Side-chain preferences of a minibinder against a DUF3861 domain-containing protein

The target was a bacterial DUF3861 domain-containing protein, represented by this sequence: MGIYKYKVTVEDLGERKVDPDVHAPLVFYPENHDNILNIAERQASRWPAFTADEAASLAIGLKLFAEVGLKHRNDPLFAPLMPHLREFIGRLKQGPATSSSQALGPDDVLAVEAKP

The starting design was a minibinder of 94 residues: SEEELFRLFKRVIEASVSEENFKKLAERYKDNVDEFFDQLIEYVKKVGKGKDYLRSLGMSEDAINDFFEQVADYLATREFPNIDEFIEYLRELD

The predicted pose of the binder on its target:
């Protein structure tokens, strides 16, 4: 079983005029079945309209969020979201090119298996 | 766990999809892994009698539906670079 283990650190840079208290860093240790750093690179390539910070935020944030959503998929908070999350992740993986022009129906394969 | 889920899914595939038809499906959708997963799940459910196999194990209709939704959730959140990596993942579960 190939599982990736990460250390994530969020540091408050304190570069603001309001709320002068700088929060102590948050450090946590998520696991993921995917190499999320490789995913971040691939997503940045697929979606050139995102800045580097946007691409990293989206890729890492989404992978961390989705792992929690999977563990709690039946919780009333997460259950209504899961179909939409699946659709969003699927579209993100595809990139900006439309998949409908390349989609083939299942008829060729399903027609073969529809015979008894 | 994810591993237990996919061990059961592997058995469902083996019970409902011939090796030849699995290869045809994989070749048809080799350039779109997520579409391959959607088509594989639909194939298993509707043509390959995957639900009948799960019923034979004593699963309720609600448990069967939840199982396939759970498989879909896990496949969508994983990023397999190609179908061969998915096949290898299934092999390593044994």
């Amino acid at each position: 079983m190939g599982i990736y283990k990460y250390k994530v650190t969020v540091e408050d840079l304190g570069e603001r005029k309001v709320d002068p208290d700088v929060h102590a860093p948050l450090v946590f240790y998520p696991e993921n079945h995917d190499n999320i750093l490789n995913i971040a690179e691939r997503q940045a390539s697929r979606w050139p309209a995102f800045t580097a910070d946007e691409a990293a935020s989206l890729a890492i944030g989404l992978k961390l969020f989705a792992e929690v959503g999977l563990k709690h998929r039946n919780d009333p908070l997460f259950a209504p979201l899961m179909p939409h999350l699946r659709e969003f992740i699927g579209r993100l993986k595809q990139g900006p090119a439309t998949s409908s022009s390349q989609a083939l129906g299942p008829d060729d394969v399903l027609a073969v298996e529809a015979k008894p | 766990s994810e591993e237990e889920l996919f061990r059961l899914f592997k058995r469902v595939i083996e019970a409902s999809v011939s090796e030849e038809n699995f290869k045809k499906l994989a070749e048809r959708y080799k350039d779109n892994v997520d579409e391959f997963f959607d088509q594989l799940i639909e194939y298993v459910k509707k043509v390959g009698k995957g639900k009948d196999y799960l019923r034979s194990l004593g699963m309720s209709e609600d448990a069967i539906n939840d199982f396939f939704e759970q498989v879909a959730d896990y496949l969508a959140t994983r990023e397999f670079p190609n179908i061969d990596e998915f096949i290898e993942y299934l092999r390593e579960l044994d």

All structures and binding outcomes described here were predicted by computation rather than measured.

The first mutant, Y43H/R78A, was predicted to be tolerated, faring about as well as the starting design. In the binder's third helix, His43 kept the contact of Tyr43 with target Leu110 but not those with Val109 and Glu113. In the loop after the fifth helix, Arg78 had rested against target His33 and formed a salt bridge with target Asp34, whereas Ala78 touched target Met1. New contacts from binder Phe6, Tyr74 and Phe80 may have offset the losses. The starting design remained the baseline.

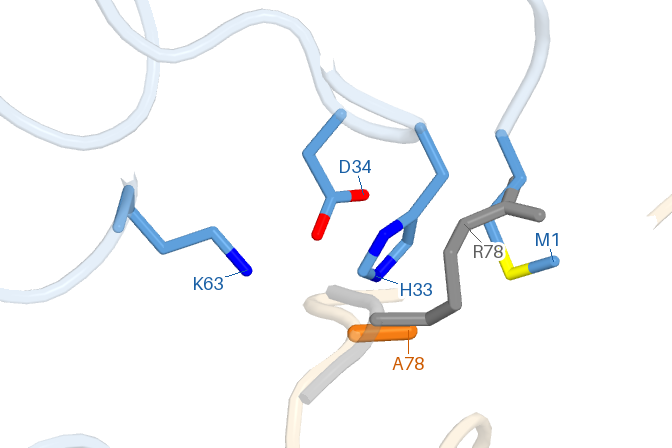
The R78A edit near target Met1, His33 and Asp34, with the old side chain in gray, the new one in orange and target residues in blue. These views use one predicted model apiece and draw its polar contacts as dashes; the discussion ignores those that don't recur across predictions.

The mutant D66P/E69K was predicted to be severely damaging and was discarded. On the binder's fifth helix, Asp66 and Glu69 had formed salt bridges with target Arg73 and Arg86, respectively, and the mutant could not be placed reliably on the target. Proline can disrupt a helix, and lysine would bring a positive charge toward an arginine, so either edit could have been responsible.

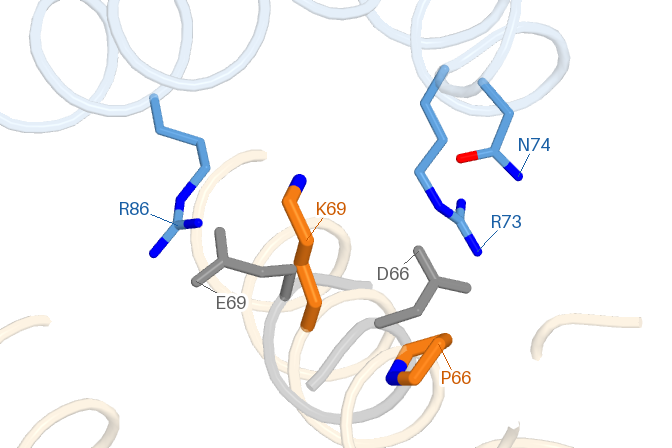
The E69K and D66P edits with target Arg73, Asn74 and Arg86.

A72L/E79D was predicted to be neutral, leaving the baseline unchanged. Binder Leu72 lay against target Arg86, as the alanine had. In the binder's loop, the shorter Asp79 retained the salt bridge to target Arg42 but lost the one to Arg46 and sat close to the like-charged target Asp34. Binder Thr77 also lost touch with target Leu70.

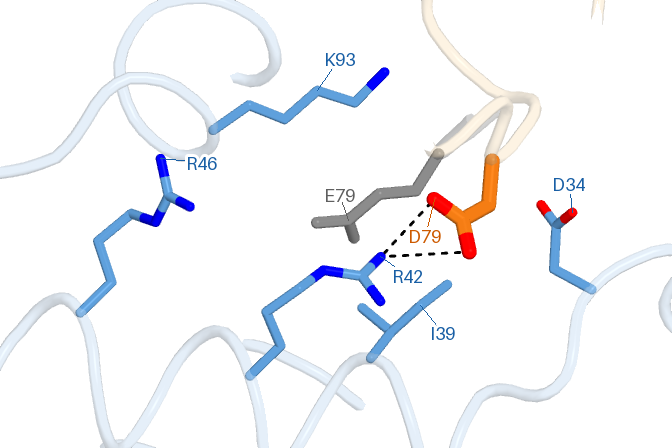
The E79D edit with target Asp34, Ile39, Arg42 and Arg46.

For T77I/R78Y, the predicted effect was advantageous, and this mutant became the baseline. At the end of the binder's fifth helix, Ile77 preserved the backbone hydrogen bond to target Lys63 and the packing against Ala66 and Leu70, nonpolar neighbours that plausibly suited isoleucine better than threonine. Binder Tyr78 gave up the salt bridge to target Asp34 but added a hydrogen bond to target His33 and contact with Met1. Nearby, binder Phe80 also reached target Met1, while binder Glu79 lost its bridge to target Arg46. The benefit could not be assigned to either edit alone.

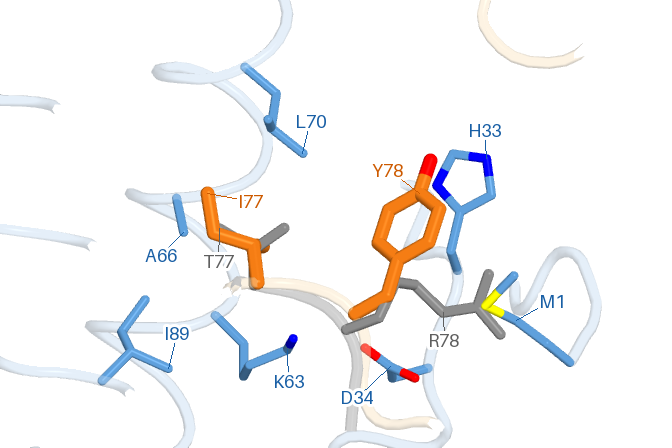
The T77I and R78Y edits with target Met1, His33, Lys63, Ala66 and Leu70.

E14W/Y29A was predicted to be tolerated, with no clear gain, and was not carried forward. Position 14, in the binder's first helix, made no lasting target contact as glutamate or tryptophan. Tyr29, in the second, had only grazed target Leu104, and alanine lost that contact. Both positions were probably too peripheral to matter much.

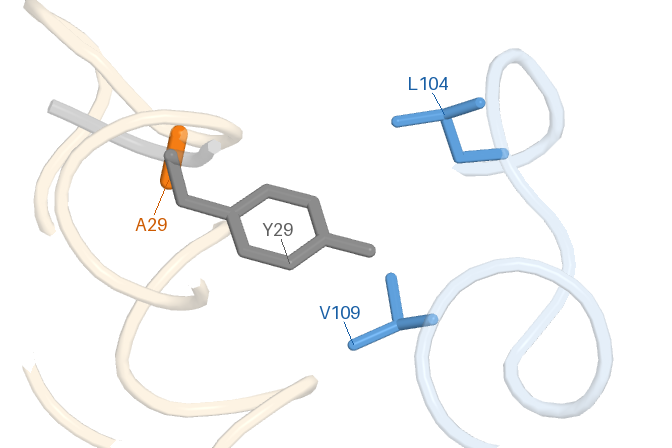
The Y29A edit with target Leu104 and Val109.

Made alone on the T77I/R78Y baseline, E79D was predicted to be advantageous and was adopted. Like the glutamate, binder Asp79 formed a backbone hydrogen bond to target Asp34, lay against Ile39 and paired with Arg42. The contacts did not explain the gain, since the aspartate also brought its charge near target Asp34, and binder Tyr78 lost a backbone hydrogen bond to target Lys93. The contrast with A72L/E79D might reflect the absence of Leu72, or a baseline that no longer had a bridge to target Arg46 to lose.

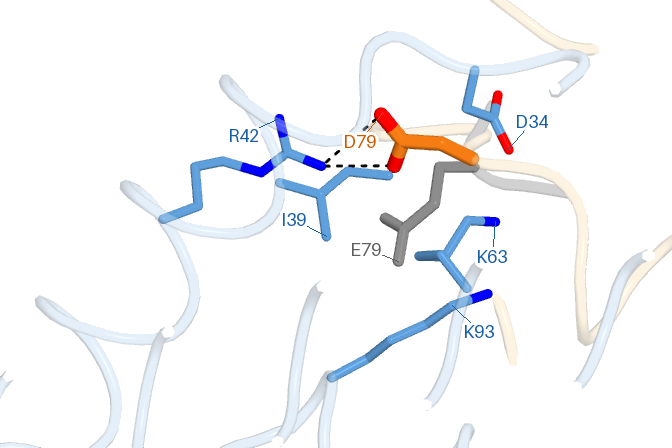
The E79D edit with target Asp34, Ile39, Arg42 and Lys93.

The single edit Y74D was predicted to be damaging and was rejected. Tyr74, on the binder's fifth helix, had leaned on target Leu70. Asp74 instead formed a salt bridge with target Arg73, while binder Asp66 lost its own bridge to that residue. The mutant thus appeared to sacrifice nonpolar packing merely to give the arginine a different partner.

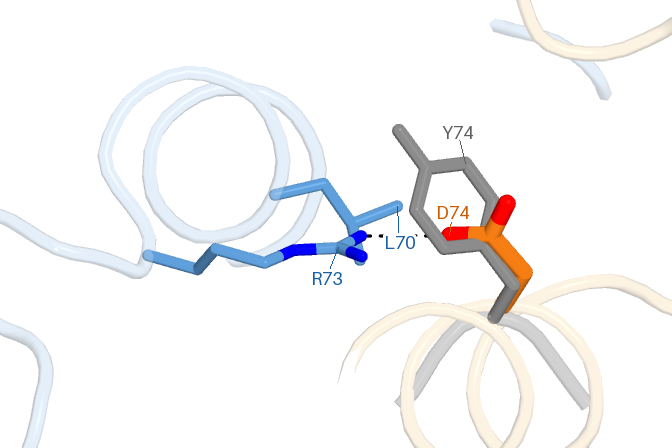
The Y74D edit with target Leu70 and Arg73.

With D73I/I77Y, the prediction was strongly damaging, and the baseline stood. Binder Asp73 had bridged target Arg73 and Arg86, whereas Ile73 offered only packing, against target Leu70, Met82 and Arg86. The bridge from binder Asp66 to target Arg73 also disappeared. Binder Tyr77 made broader contact than the isoleucine, including hydrogen bonds to target Asn32 and Glu67. The lost charge pairing probably outweighed these additions, although the bulky tyrosine may itself have fitted poorly.

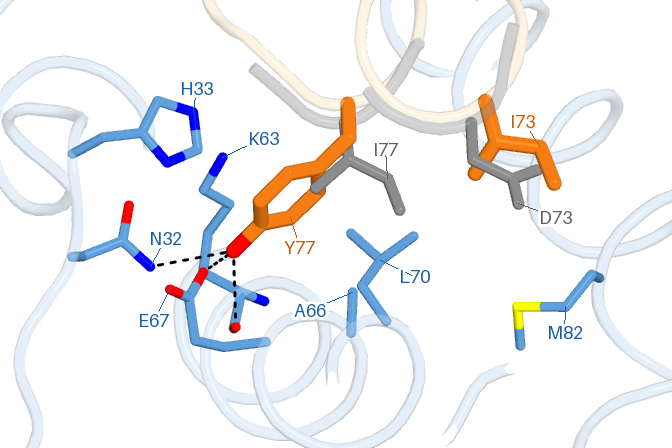
The I77Y and D73I edits with target Asn32, Lys63, Glu67, Leu70 and Met82.

Y74H/F80L was predicted to be damaging and was set aside. Binder His74 still touched target Leu70, and Leu80, in the binder's loop, still touched target Met1, but binder Tyr78 lost a contact with target Leu70. The smaller side chains may have covered these nonpolar residues less well, though the contacts gave no clear explanation.

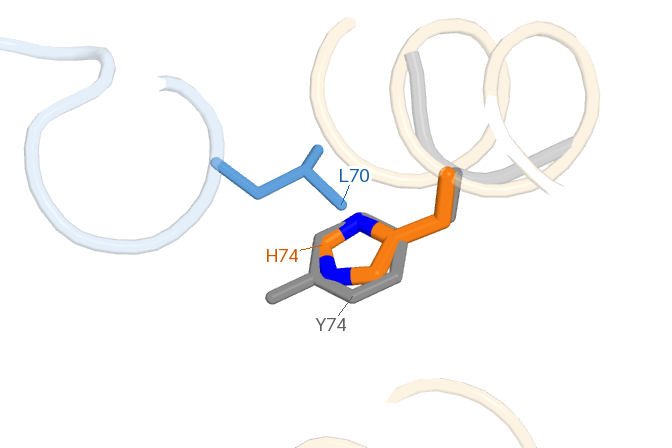
The Y74H edit with target Leu70.

A severely damaging effect was predicted for G48I/D73G, which was not retained. No reliable bound arrangement emerged for this mutant. Gly48, in the binder's third helix, had made no persistent target contact, whereas binder Asp73 had paired with target Arg73 and Arg86 and touched Met82. Replacing that acid with a helix-weakening glycine was the likelier cause, in keeping with D73I/I77Y, but added bulk at position 48 could also have disturbed the fold.

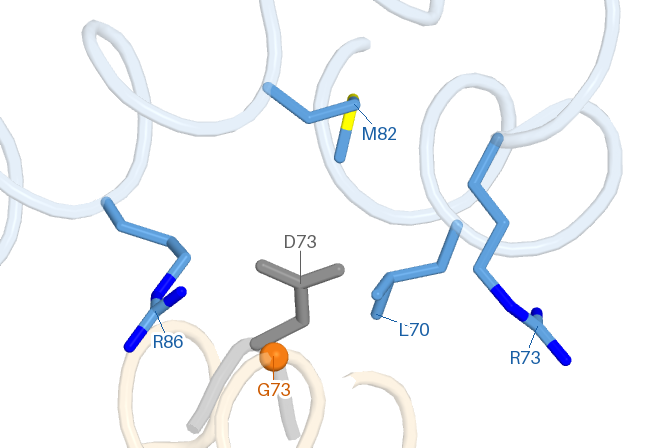
The D73G edit with target Leu70, Arg73, Met82 and Arg86.

The mutant E2D/E69W was predicted to be damaging, so the baseline was kept. In the binder's first helix, Glu2 had touched and hydrogen-bonded to target His33, while Asp2 bonded to the backbone of target Met1 instead. Binder Trp69 lay against target Arg86 but could not reproduce the glutamate's salt bridge. Either exchange may have contributed to the decline.

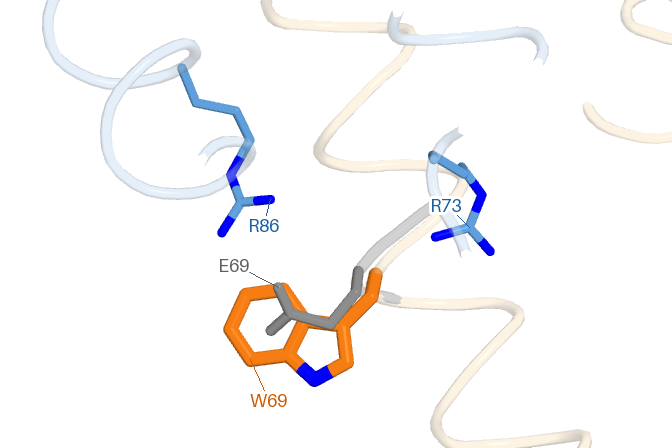
The E69W edit with target Arg73 and Arg86.

For E69Y/Y74V, the predicted outcome was damaging, and neither edit was kept. Binder Tyr69 only brushed target Arg73 and Arg86, and the smaller Val74 remained against target Leu70. Loss of the salt bridge from binder Glu69 to target Arg86 had now accompanied a decline with lysine, tryptophan and tyrosine. This suggested a preference for an acid there, although each replacement had come with another edit.

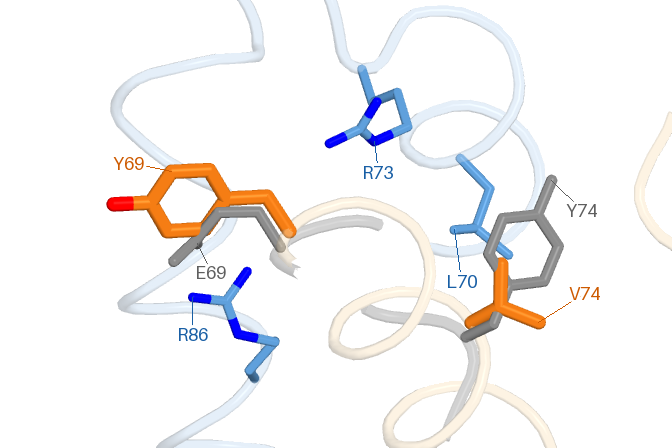
The E69Y and Y74V edits with target Leu70, Arg73 and Arg86.

D34N/Q70E was predicted to be advantageous and became the new baseline. In the binder's third helix, Asn34 exchanged the aspartate's salt bridge with target Lys93 for a hydrogen bond, and it settled against target Gly90 and Lys93. Binder Glu70 lay against target Arg73 as the glutamine had, and its charge may have complemented that basic patch even without a salt bridge. Binder Asn32 also reached target Gln94, and binder Tyr78 recovered its backbone hydrogen bond to target Lys93. The separate contributions of the edits were unresolved.

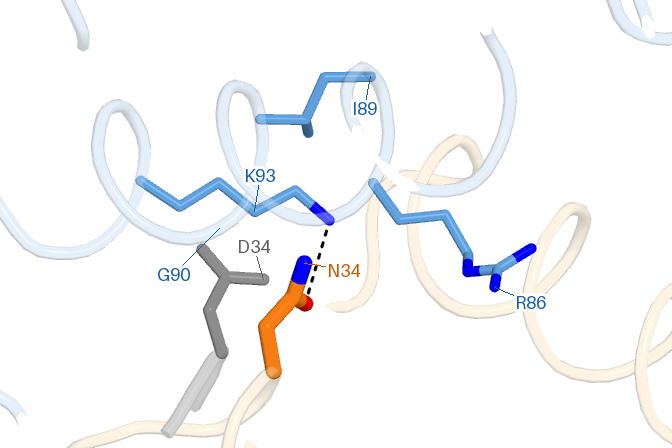
The binder's D34N edit with target Arg86, Ile89, Gly90 and Lys93.

Combining Y78A/D79E was predicted to be damaging, and the mutant was dropped. Binder Ala78 kept the backbone hydrogen bond to target Lys93 and touched Met1, but lost the tyrosine's packing against target His33 and Leu70. Binder Glu79 retained the bridge to target Arg42, while the binder as a whole shifted on the target. Removing the ring may have loosened the loop's fit, but reversing the favorable E79D edit could also account for the result.

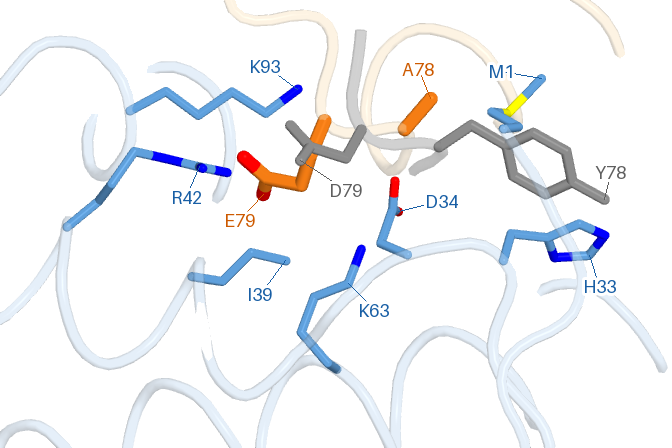
The D79E and Y78A edits with target Met1, His33, Asp34, Arg42 and Lys93.

On its own, E35L was predicted to be tolerated without appreciable benefit, and the baseline did not change. Glu35, in the binder's third helix, had lacked a stable partner on the target. Leu35 reached target Ala103, but this small nonpolar contact apparently added little.

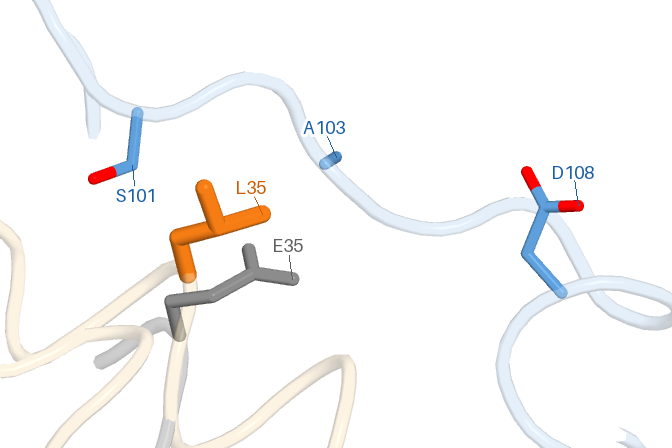
The E35L edit with target Ser101, Ala103 and Asp108.

The mutant E35L/Y74R was predicted to be advantageous, and both edits were adopted. Binder Leu35 now lay against target Leu104, and Arg74 maintained the tyrosine's contact with target Leu70. Binder Glu70 also gained a salt bridge to target Arg73, and binder Ile77 reached target Ile89. Because E35L alone had been neutral, the gain probably depended on Y74R, by itself or together with the leucine. Arginine's long aliphatic stem may have covered target Leu70 better than aspartate, histidine or valine could, while its charge may have helped to position Glu70 one helical turn away.

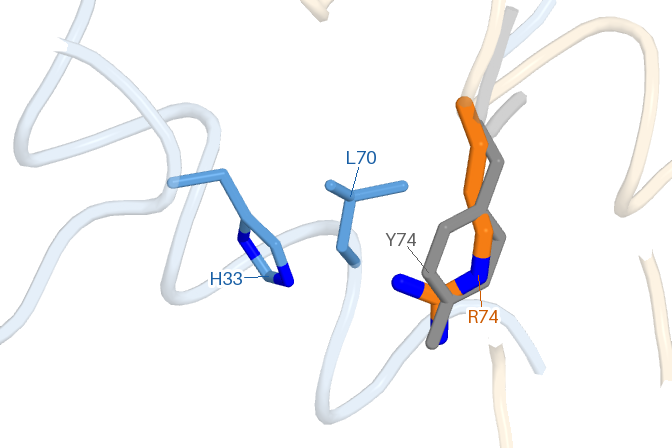
The Y74R edit with target His33 and Leu70.

This mutant was the best design overall, with a confidently modelled interface and a large predicted advantage over the start. It carried D34N/E35L/Q70E/Y74R/T77I/R78Y/E79D and had the following sequence: SEEELFRLFKRVIEASVSEENFKKLAERYKDNVNLFFDQLIEYVKKVGKGKDYLRSLGMSEDAINDFFEEVADRLAIYDFPNIDEFIEYLRELD

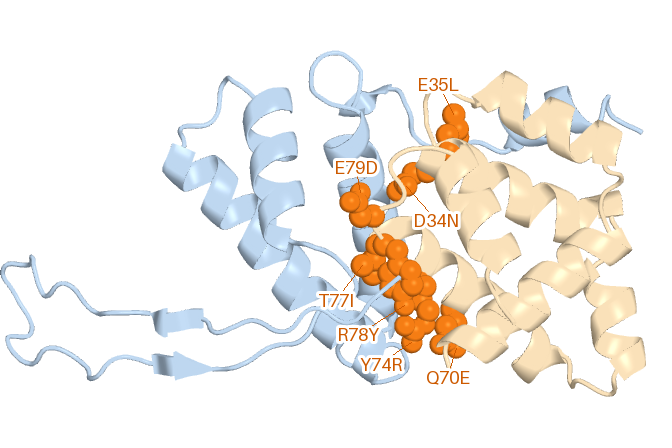
The whole final complex, with the target in pale blue, the binder in pale orange and the side chains that differ from the start as orange spheres.

Taken together, the predictions favored an interface carried by the binder's fifth helix and the loop after it. Acids at binder positions 66, 69, 70 and 73 complemented target Arg73 and Arg86. Beside them, the nonpolar target surface of Ala66, Leu70 and Ile89 appeared best served by isoleucine at 77 and a long side chain at 74, with arginine ahead of tyrosine. In the loop, the favored residues were tyrosine at 78, against target His33, and aspartate at 79, paired with target Arg42. Asparagine at binder position 34 suited target Gly90 and Lys93, although this preference, like most of the others, rested on paired edits.

The predictions disfavored mutants that removed the acids at binder positions 66, 69 or 73, put proline or glycine into the fifth helix, or shortened the side chain at 74. Edits at positions 14, 29, 35, 43 and 72 showed little evident benefit of their own. Added contacts alone did not ensure better predicted binding, and the favored designs refined their packing while keeping the acidic face of the helix intact.